The target is the mitochondrial 10 kDa heat shock protein, the co-chaperonin that partners Hsp60 in protein folding.

Target sequence: MAAAIKKIIPMLDRILIQRAEALTKTKGGIVLPEKSIGKVLEGTVVAVGPGARNASTGNHIPIGVKEGDRVLLPEFGGTKVNLEGDEKQELILFRESDILAKLE

Starting antibody Fv: VH: EVQLVESGGGLVQPGRSLRLSCAASGFTFDDKVMHWVRQAPGKGLEWVSGIAGSGSYKGYADSVKGRFTISRDNAKNSLYLQMNSLRAEDTALYYCAKLEKGSYVGSFWFGVWGQGTMVTVSS VL: DIQMTQSPSSVSASVGDRVTITCRATQGSVFGLAWYQQKPGKAPKLLIYAADNLESGVPSRFSGSGSGTDFTLTISSLQPEDFATYYCQQGDFYDLTFGGGTKVEIK

This is the structural model for those sequences.
Amino acid sequence: MAAAIKKIIPMLDRILIQRAEALTKTKGGIVLPEKSIGKVLEGTVVAVGPGARNASTGNHIPIGVKEGDRVLLPEFGGTKVNLEGDEKQELILFRESDILAKLE
Amino acid sequence: EVQLVESGGGLVQPGRSLRLSCAASGFTFDDKVMHWVRQAPGKGLEWVSGIAGSGSYKGYADSVKGRFTISRDNAKNSLYLQMNSLRAEDTALYYCAKLEKGSYVGSFWFGVWGQGTMVTVSS
Amino acid sequence: DIQMTQSPSSVSASVGDRVTITCRATQGSVFGLAWYQQKPGKAPKLLIYAADNLESGVPSRFSGSGSGTDFTLTISSLQPEDFATYYCQQGDFYDLTFGGGTKVEIK
């Protein structure tokens, strides 16, 4: 039996992102050429923190994305999360302000 | 206790439309990814559609793309499936399901299911 | 979408038998495969998540294994209540695929 799956709970305005592989998981094995892959990467929101605190009130400022949202990410940044040594999974913590856009 | 209750099924003719609803209770609905999964009589399970907690992003199986629209009303804790241009092959029991996830590795499963609402498409 | 080939499509077995059901992805890597049990007239019930984690309340005679493209559900000693159809499932938030199902019949 494998160990129980650990749950990551982002603090403050942090967002846990699963970053999409540009070349893998495409339907039917279709591979996108590297030249069509920009410096902006996609990800899916796995979990969100409660939001940064308002310095005056102490209340959390809710984060503007939720589980399952697709987002655009900068080429660099974020803190890579590697639980149980799985180097192939692209789980990354970002601050809300570092998320470039929400996709529809 | 977490509950999902589907409604809106029925008998319809091919080419017509039907709207399914799913009432959710017992959990924080507006931050969960929700799905529709269907099962034709005597057949296996088929994923139909999913929608982000915010409602901003939606996914569809190829078999329903362009005909079905998933939506949600987070104020009413409700999930919807608008089914247009219905075909005989859409005949199925339609389940509302809540996606569960692991905190890593991208593991996803359906931990909570409704009992389903039957859609029958025939002349 | 990754297609999942589930085999066998049915199996007839006696109480106490070891039953093995397999799922294979046609292409790519599958992360976190789930297994469901479905009895007639009921919604599916989660048995195994993330390939080998037993859901709370599921008997220990059920186990899952596998990685990459090949996954297995094993019932170590079949019981009368295990008569059901079993499905595997893989995918992410918006691209989920079920196997075709395996009907387990008790002799």

The site combines the target's N-terminal residues, the strands carrying Gln18 and Val46, the stretch from Lys66 to Arg70, and the region from Leu83 to Gln89. Numbering is sequential along each chain. Antibody residues are marked heavy-chain or light-chain, and unmarked residues belong to the target. All structures and binding outcomes here come from a computational model, not from an experiment.

Each candidate makes one substitution in the template, the best design so far.

What happens with heavy-chain Gly106Asn, in CDR-H3?

Prediction: It is predicted to bind worse. The glycine only grazes Gln18 and Gln89. An amide could in principle hydrogen-bond with either, but the variant cannot be placed reliably on the target, so contacts do not explain the loss.

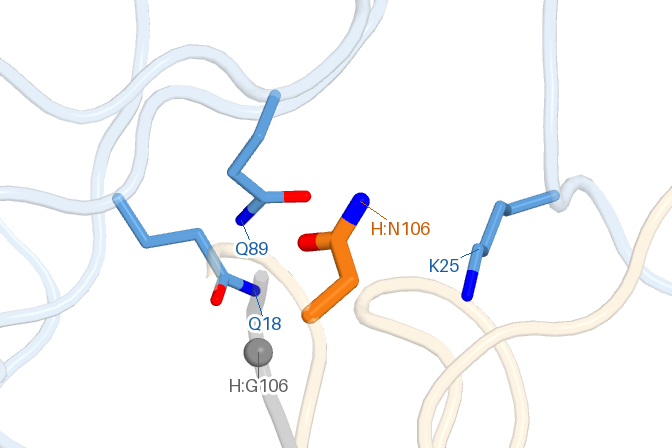
Heavy-chain Gly106Asn overlaid on the template's pose near Gln18 and Gln89, with the old residue gray, the new one orange and target residues blue. In every panel, a dashed line is a polar contact in that particular model; some don't hold up in repeat predictions, and the text doesn't count them.

How does heavy-chain Ser103Pro fare, in the same loop?

Prediction: Predicted affinity falls. The serine lies loosely against the stretch from Ile5 to Ile8, and with proline the binding arrangement becomes uncertain. Proline restricts the backbone and removes both its NH and the serine hydroxyl, any of which may matter.

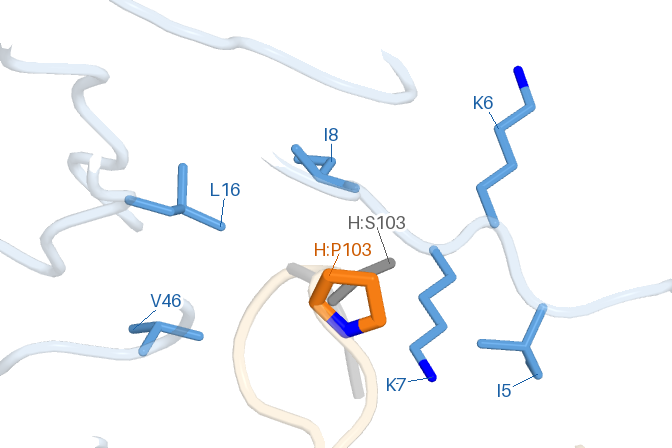
Heavy-chain Ser103Pro beside Ile5, Lys6, Lys7 and Ile8.

What does heavy-chain Gly53Ala do in CDR-H2?

Prediction: It is favored by the calculation and becomes the template. Alanine keeps glycine's backbone-to-backbone hydrogen bond with Glu67 and adds packing against Lys66. Light-chain Phe93 also picks up Glu67. The methyl group probably fills a small space and may steady the loop.

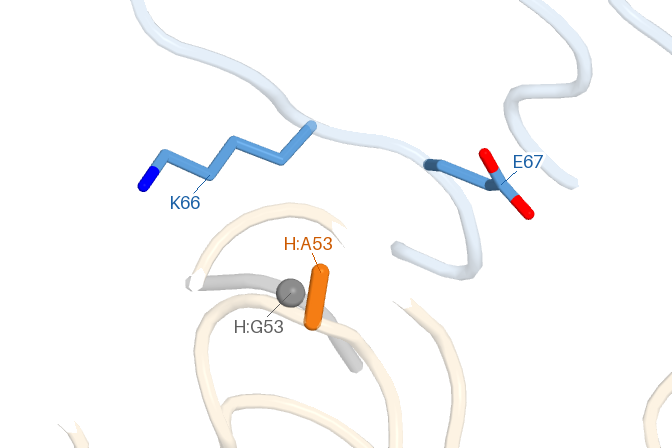
Heavy-chain Gly53Ala with Lys66 and Glu67.

What follows when heavy-chain Ser103Ala removes a hydroxyl?

Prediction: Predicted affinity is about unchanged, and the template keeps serine. Both side chains rest against Ile8, suggesting that the hydroxyl contributes little in this template.

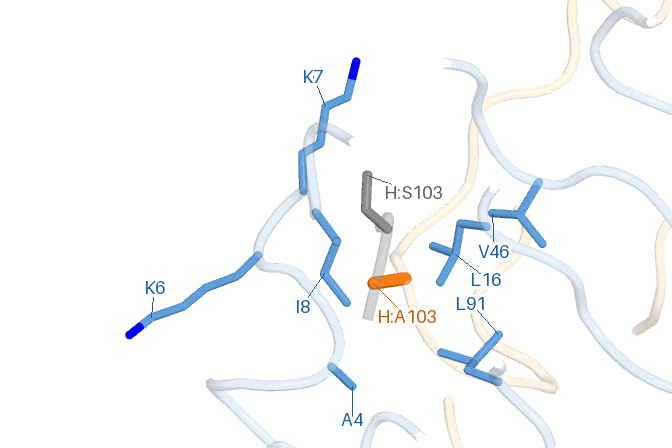
Heavy-chain Ser103Ala near Lys6, Lys7 and Ile8.

How does the long, positive side chain of heavy-chain Ala53Arg fare?

Prediction: Predicted affinity falls sharply. Alanine touches Lys66 and bonds to the Glu67 backbone, whereas arginine yields no dependable model of the complex. Although Glu67 is acidic, such a close backbone approach probably leaves little room, and Lys66 may repel the charge.

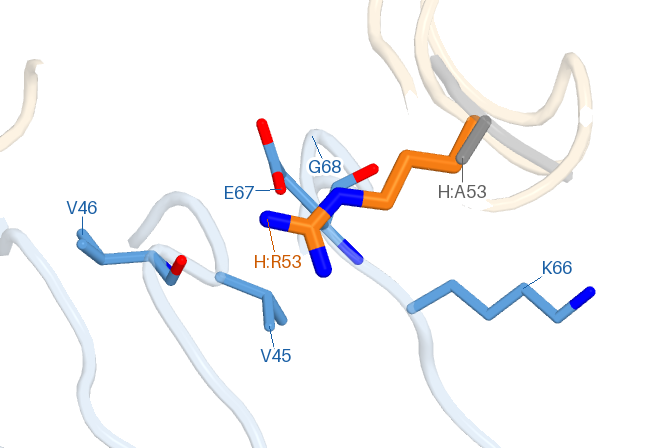
Heavy-chain Ala53Arg overlaid on the template's pose near Lys66, Glu67 and Gly68.

What about light-chain Asp95Pro, in CDR-L3?

Prediction: It is strongly disfavored by the calculation. The aspartate has no consistent target contact and the variant's placement is uncertain, so contacts offer no explanation. Proline might distort the loop that presents light-chain Phe93 and Tyr94 to Gly68.

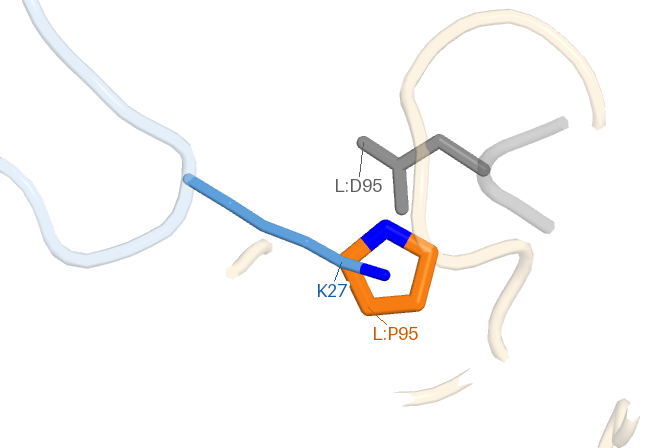
Light-chain Asp95Pro overlaid on the template's pose, with Lys27 shown.

What comes of enlarging a CDR-L3 ring with light-chain Phe93Trp?

Prediction: It outperforms the template in silico and is carried forward. Tryptophan retains phenylalanine's contacts with Thr44, Val46, Glu67 and Gly68, reaches Val45, and hydrogen-bonds to Gln18. The indole's broader face and NH donor appear to outweigh a lost contact between light-chain Ala50 and Ile5.

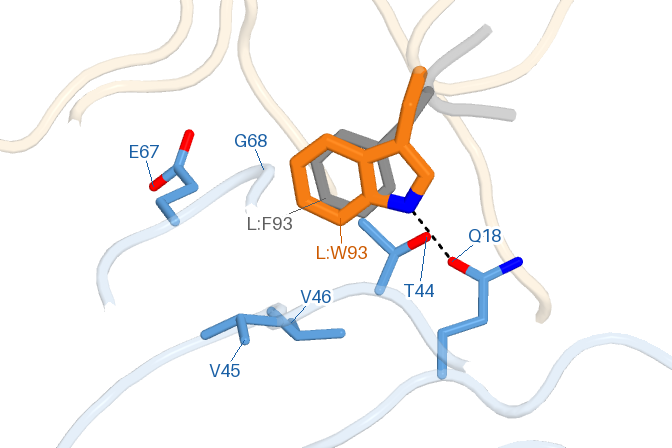
Light-chain Phe93Trp with Gln18, Thr44, Val45 and Val46.

How does heavy-chain Gly106Leu compare?

Prediction: Predicted affinity rises, and leucine joins the template. Where glycine has no lasting contact, leucine lies against Gln18 and Val46 and hydrogen-bonds through its backbone to Gln89. Heavy-chain Tyr104 also gains Ile8, while light-chain Phe31 gains Lys88 and Gln89. Given the earlier result with similarly sized asparagine, nonpolar character probably matters as well as filling space.

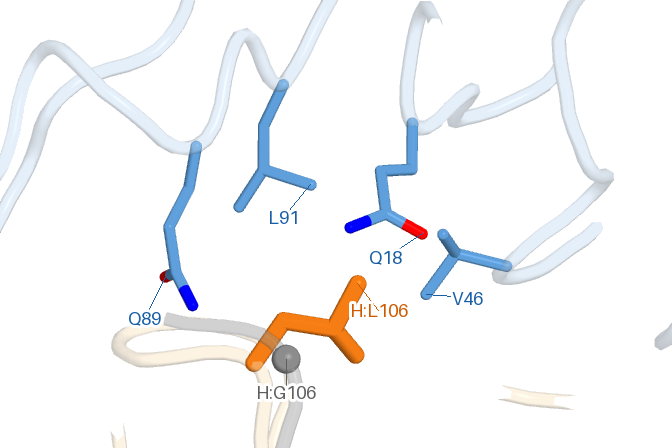
Heavy-chain Gly106Leu among Gln18, Val46, Gln89 and Leu91.

What does adding a hydroxyl in CDR-L1 do, through light-chain Phe31Tyr?

Prediction: The candidate is predicted to bind far worse. Phenylalanine sits against Asp86, Lys88 and Gln89, but the tyrosine variant has no convincing placement. The hydroxyl may crowd these residues or be buried without a partner.

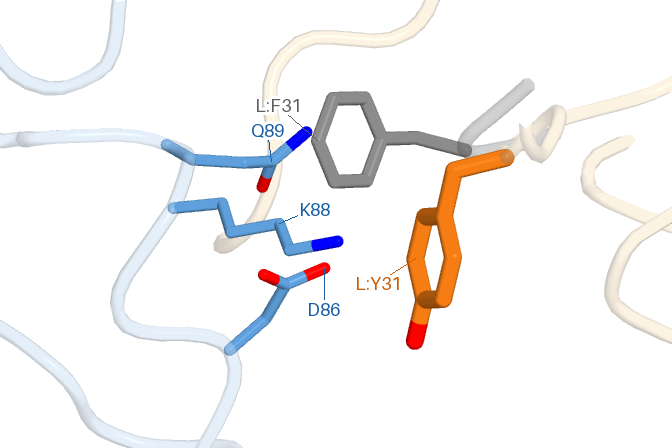
Light-chain Phe31Tyr overlaid on the template's pose beside Asp86, Lys88 and Gln89.

What is the effect of a branched side chain, with heavy-chain Ser103Val?

Prediction: It underperforms by a wide margin in silico. In the current template, serine hydrogen-bonds to the backbones of Lys6 and Ile8. With valine, the complex is not modelled with confidence. Valine lacks the hydroxyl, and since alanine is tolerated in an earlier template, its extra bulk is also a likely cause.

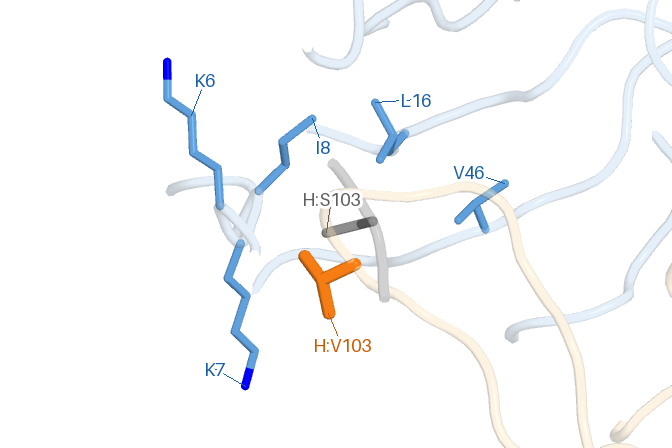
Heavy-chain Ser103Val near Lys6, Ile8 and Leu16.

And exchanging one polar residue for another in CDR-H2, with heavy-chain Ser54Asn?

Prediction: Predicted affinity drops steeply. Serine contacts Lys66 and hydrogen-bonds to Asp69. With asparagine, the antibody adopts a different pose in which this residue has no stable partner. The longer amide may not fit the geometry that suits a short hydroxyl.

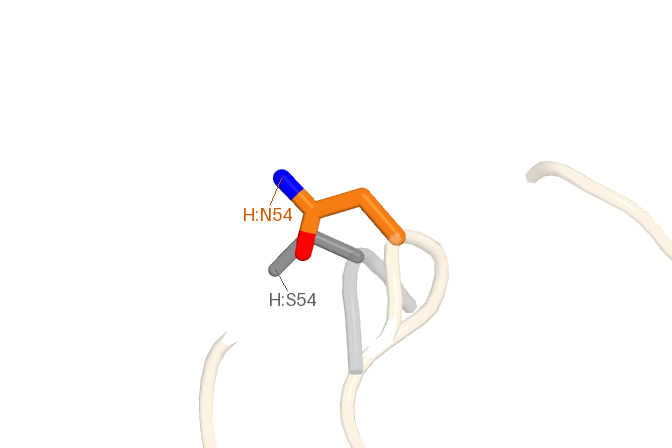
Heavy-chain Ser54Asn with the template overlaid on the new pose and no target residue close enough to draw.

Where does heavy-chain Val33Asn, in CDR-H1, lead?

Prediction: The calculation strongly disfavors it. Valine leans on Glu67, and the asparagine variant leaves the pose unresolved. Glutamate has nonpolar carbons as well as a charged tip, which may be why a compact hydrophobic neighbor suits it here.

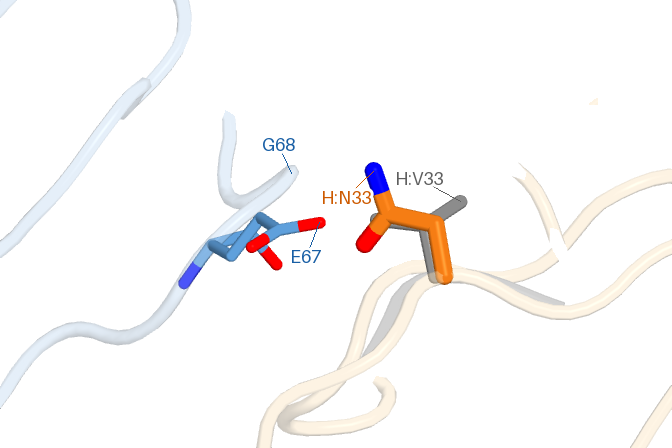
Heavy-chain Val33Asn overlaid on the template's pose near Glu67 and Gly68.

What happens with heavy-chain Ala53Lys?

Prediction: It is predicted to bind much worse. Alanine fits against Lys66 and Glu67 and holds its backbone hydrogen bond, while lysine gives no trustworthy pose. This echoes arginine, though neither candidate separates size from charge.

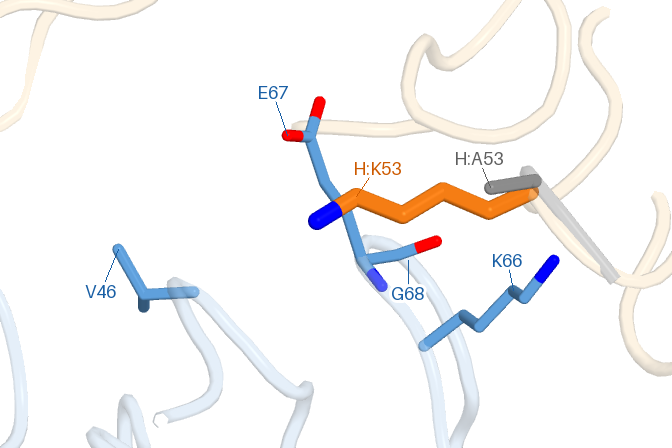
Heavy-chain Ala53Lys overlaid on the template's pose near Lys66 and Glu67.

How does CDR-H3 respond to heavy-chain Ser103Arg?

Prediction: There is a large fall in predicted affinity. Arginine runs along Ile5, Lys6 and Lys7 and bonds to the Lys6 backbone, and heavy-chain Leu106 gains packing against Gln89. However, serine's backbone-to-backbone bond with Lys6 and its bond to Ile8 disappear, and heavy-chain Tyr104 loses Lys7 and Ile8. The new contacts apparently cannot replace that close fit, and positive charge beside two lysines may add a penalty.

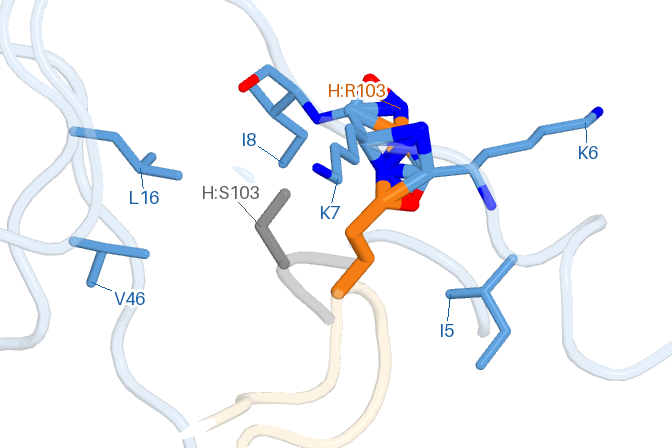
Heavy-chain Ser103Arg with Ile5, Lys6, Lys7 and Ile8.

What does an aromatic ring do, in heavy-chain Leu106Trp?

Prediction: It underperforms greatly in silico. Leucine's packing with Gln18 and Val46 and its hydrogen bond to Gln89 give way to packing against Gln89 alone. The antibody shifts, heavy-chain Tyr104 loses Lys7, and light-chain Phe31 loses Lys88 and Gln89. The indole is probably too large for the space leucine fills.

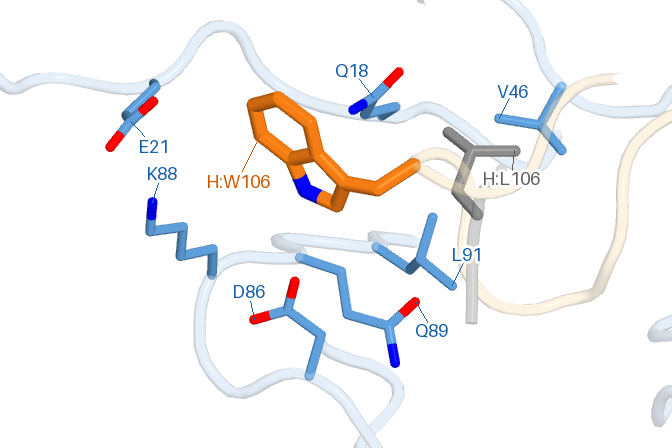
Heavy-chain Leu106Trp near Gln18, Val46, Lys88 and Gln89.

The best design carries heavy-chain Gly53Ala/Gly106Leu and light-chain Phe93Trp. It is predicted to bind far better than the starting antibody, with moderate confidence in the modelled interface.

Final sequence: VH: EVQLVESGGGLVQPGRSLRLSCAASGFTFDDKVMHWVRQAPGKGLEWVSGIAASGSYKGYADSVKGRFTISRDNAKNSLYLQMNSLRAEDTALYYCAKLEKGSYVLSFWFGVWGQGTMVTVSS VL: DIQMTQSPSSVSASVGDRVTITCRATQGSVFGLAWYQQKPGKAPKLLIYAADNLESGVPSRFSGSGSGTDFTLTISSLQPEDFATYYCQQGDWYDLTFGGGTKVEIK

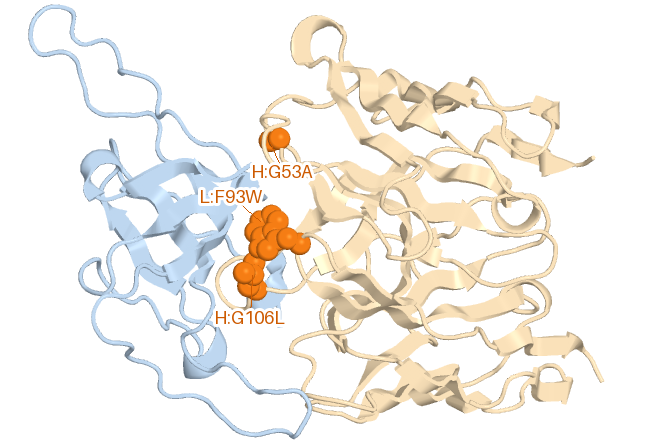
The final complex, with the target pale blue, the antibody pale orange, and heavy-chain Gly53Ala/Gly106Leu and light-chain Phe93Trp as orange spheres.

Along Lys66 to Asp69, the predictions favor small CDR-H2 residues: alanine at heavy-chain 53, bonded to the Glu67 backbone, and serine at heavy-chain 54, bonded to Asp69, with nonpolar heavy-chain Val33 alongside. Salt bridges from heavy-chain Asp30 to Lys66 and heavy-chain Lys101 to Glu67 also support the modelled interface, as does packing by heavy-chain Tyr104 and light-chain Tyr94, though these positions are untested.

Around Gln18 and Val46, the predictions favor larger hydrophobic side chains matched to the space: tryptophan at light-chain 93 and leucine at heavy-chain 106. They prefer phenylalanine to tyrosine at light-chain 31, beside Lys88 and Gln89, and a small residue such as serine at heavy-chain 103, against the N-terminal backbone.

They disfavor long positive side chains at heavy-chain 53 and 103, valine at heavy-chain 103, proline at heavy-chain 103 or light-chain 95, asparagine at heavy-chain 33, 54 or 106, and tryptophan at heavy-chain 106.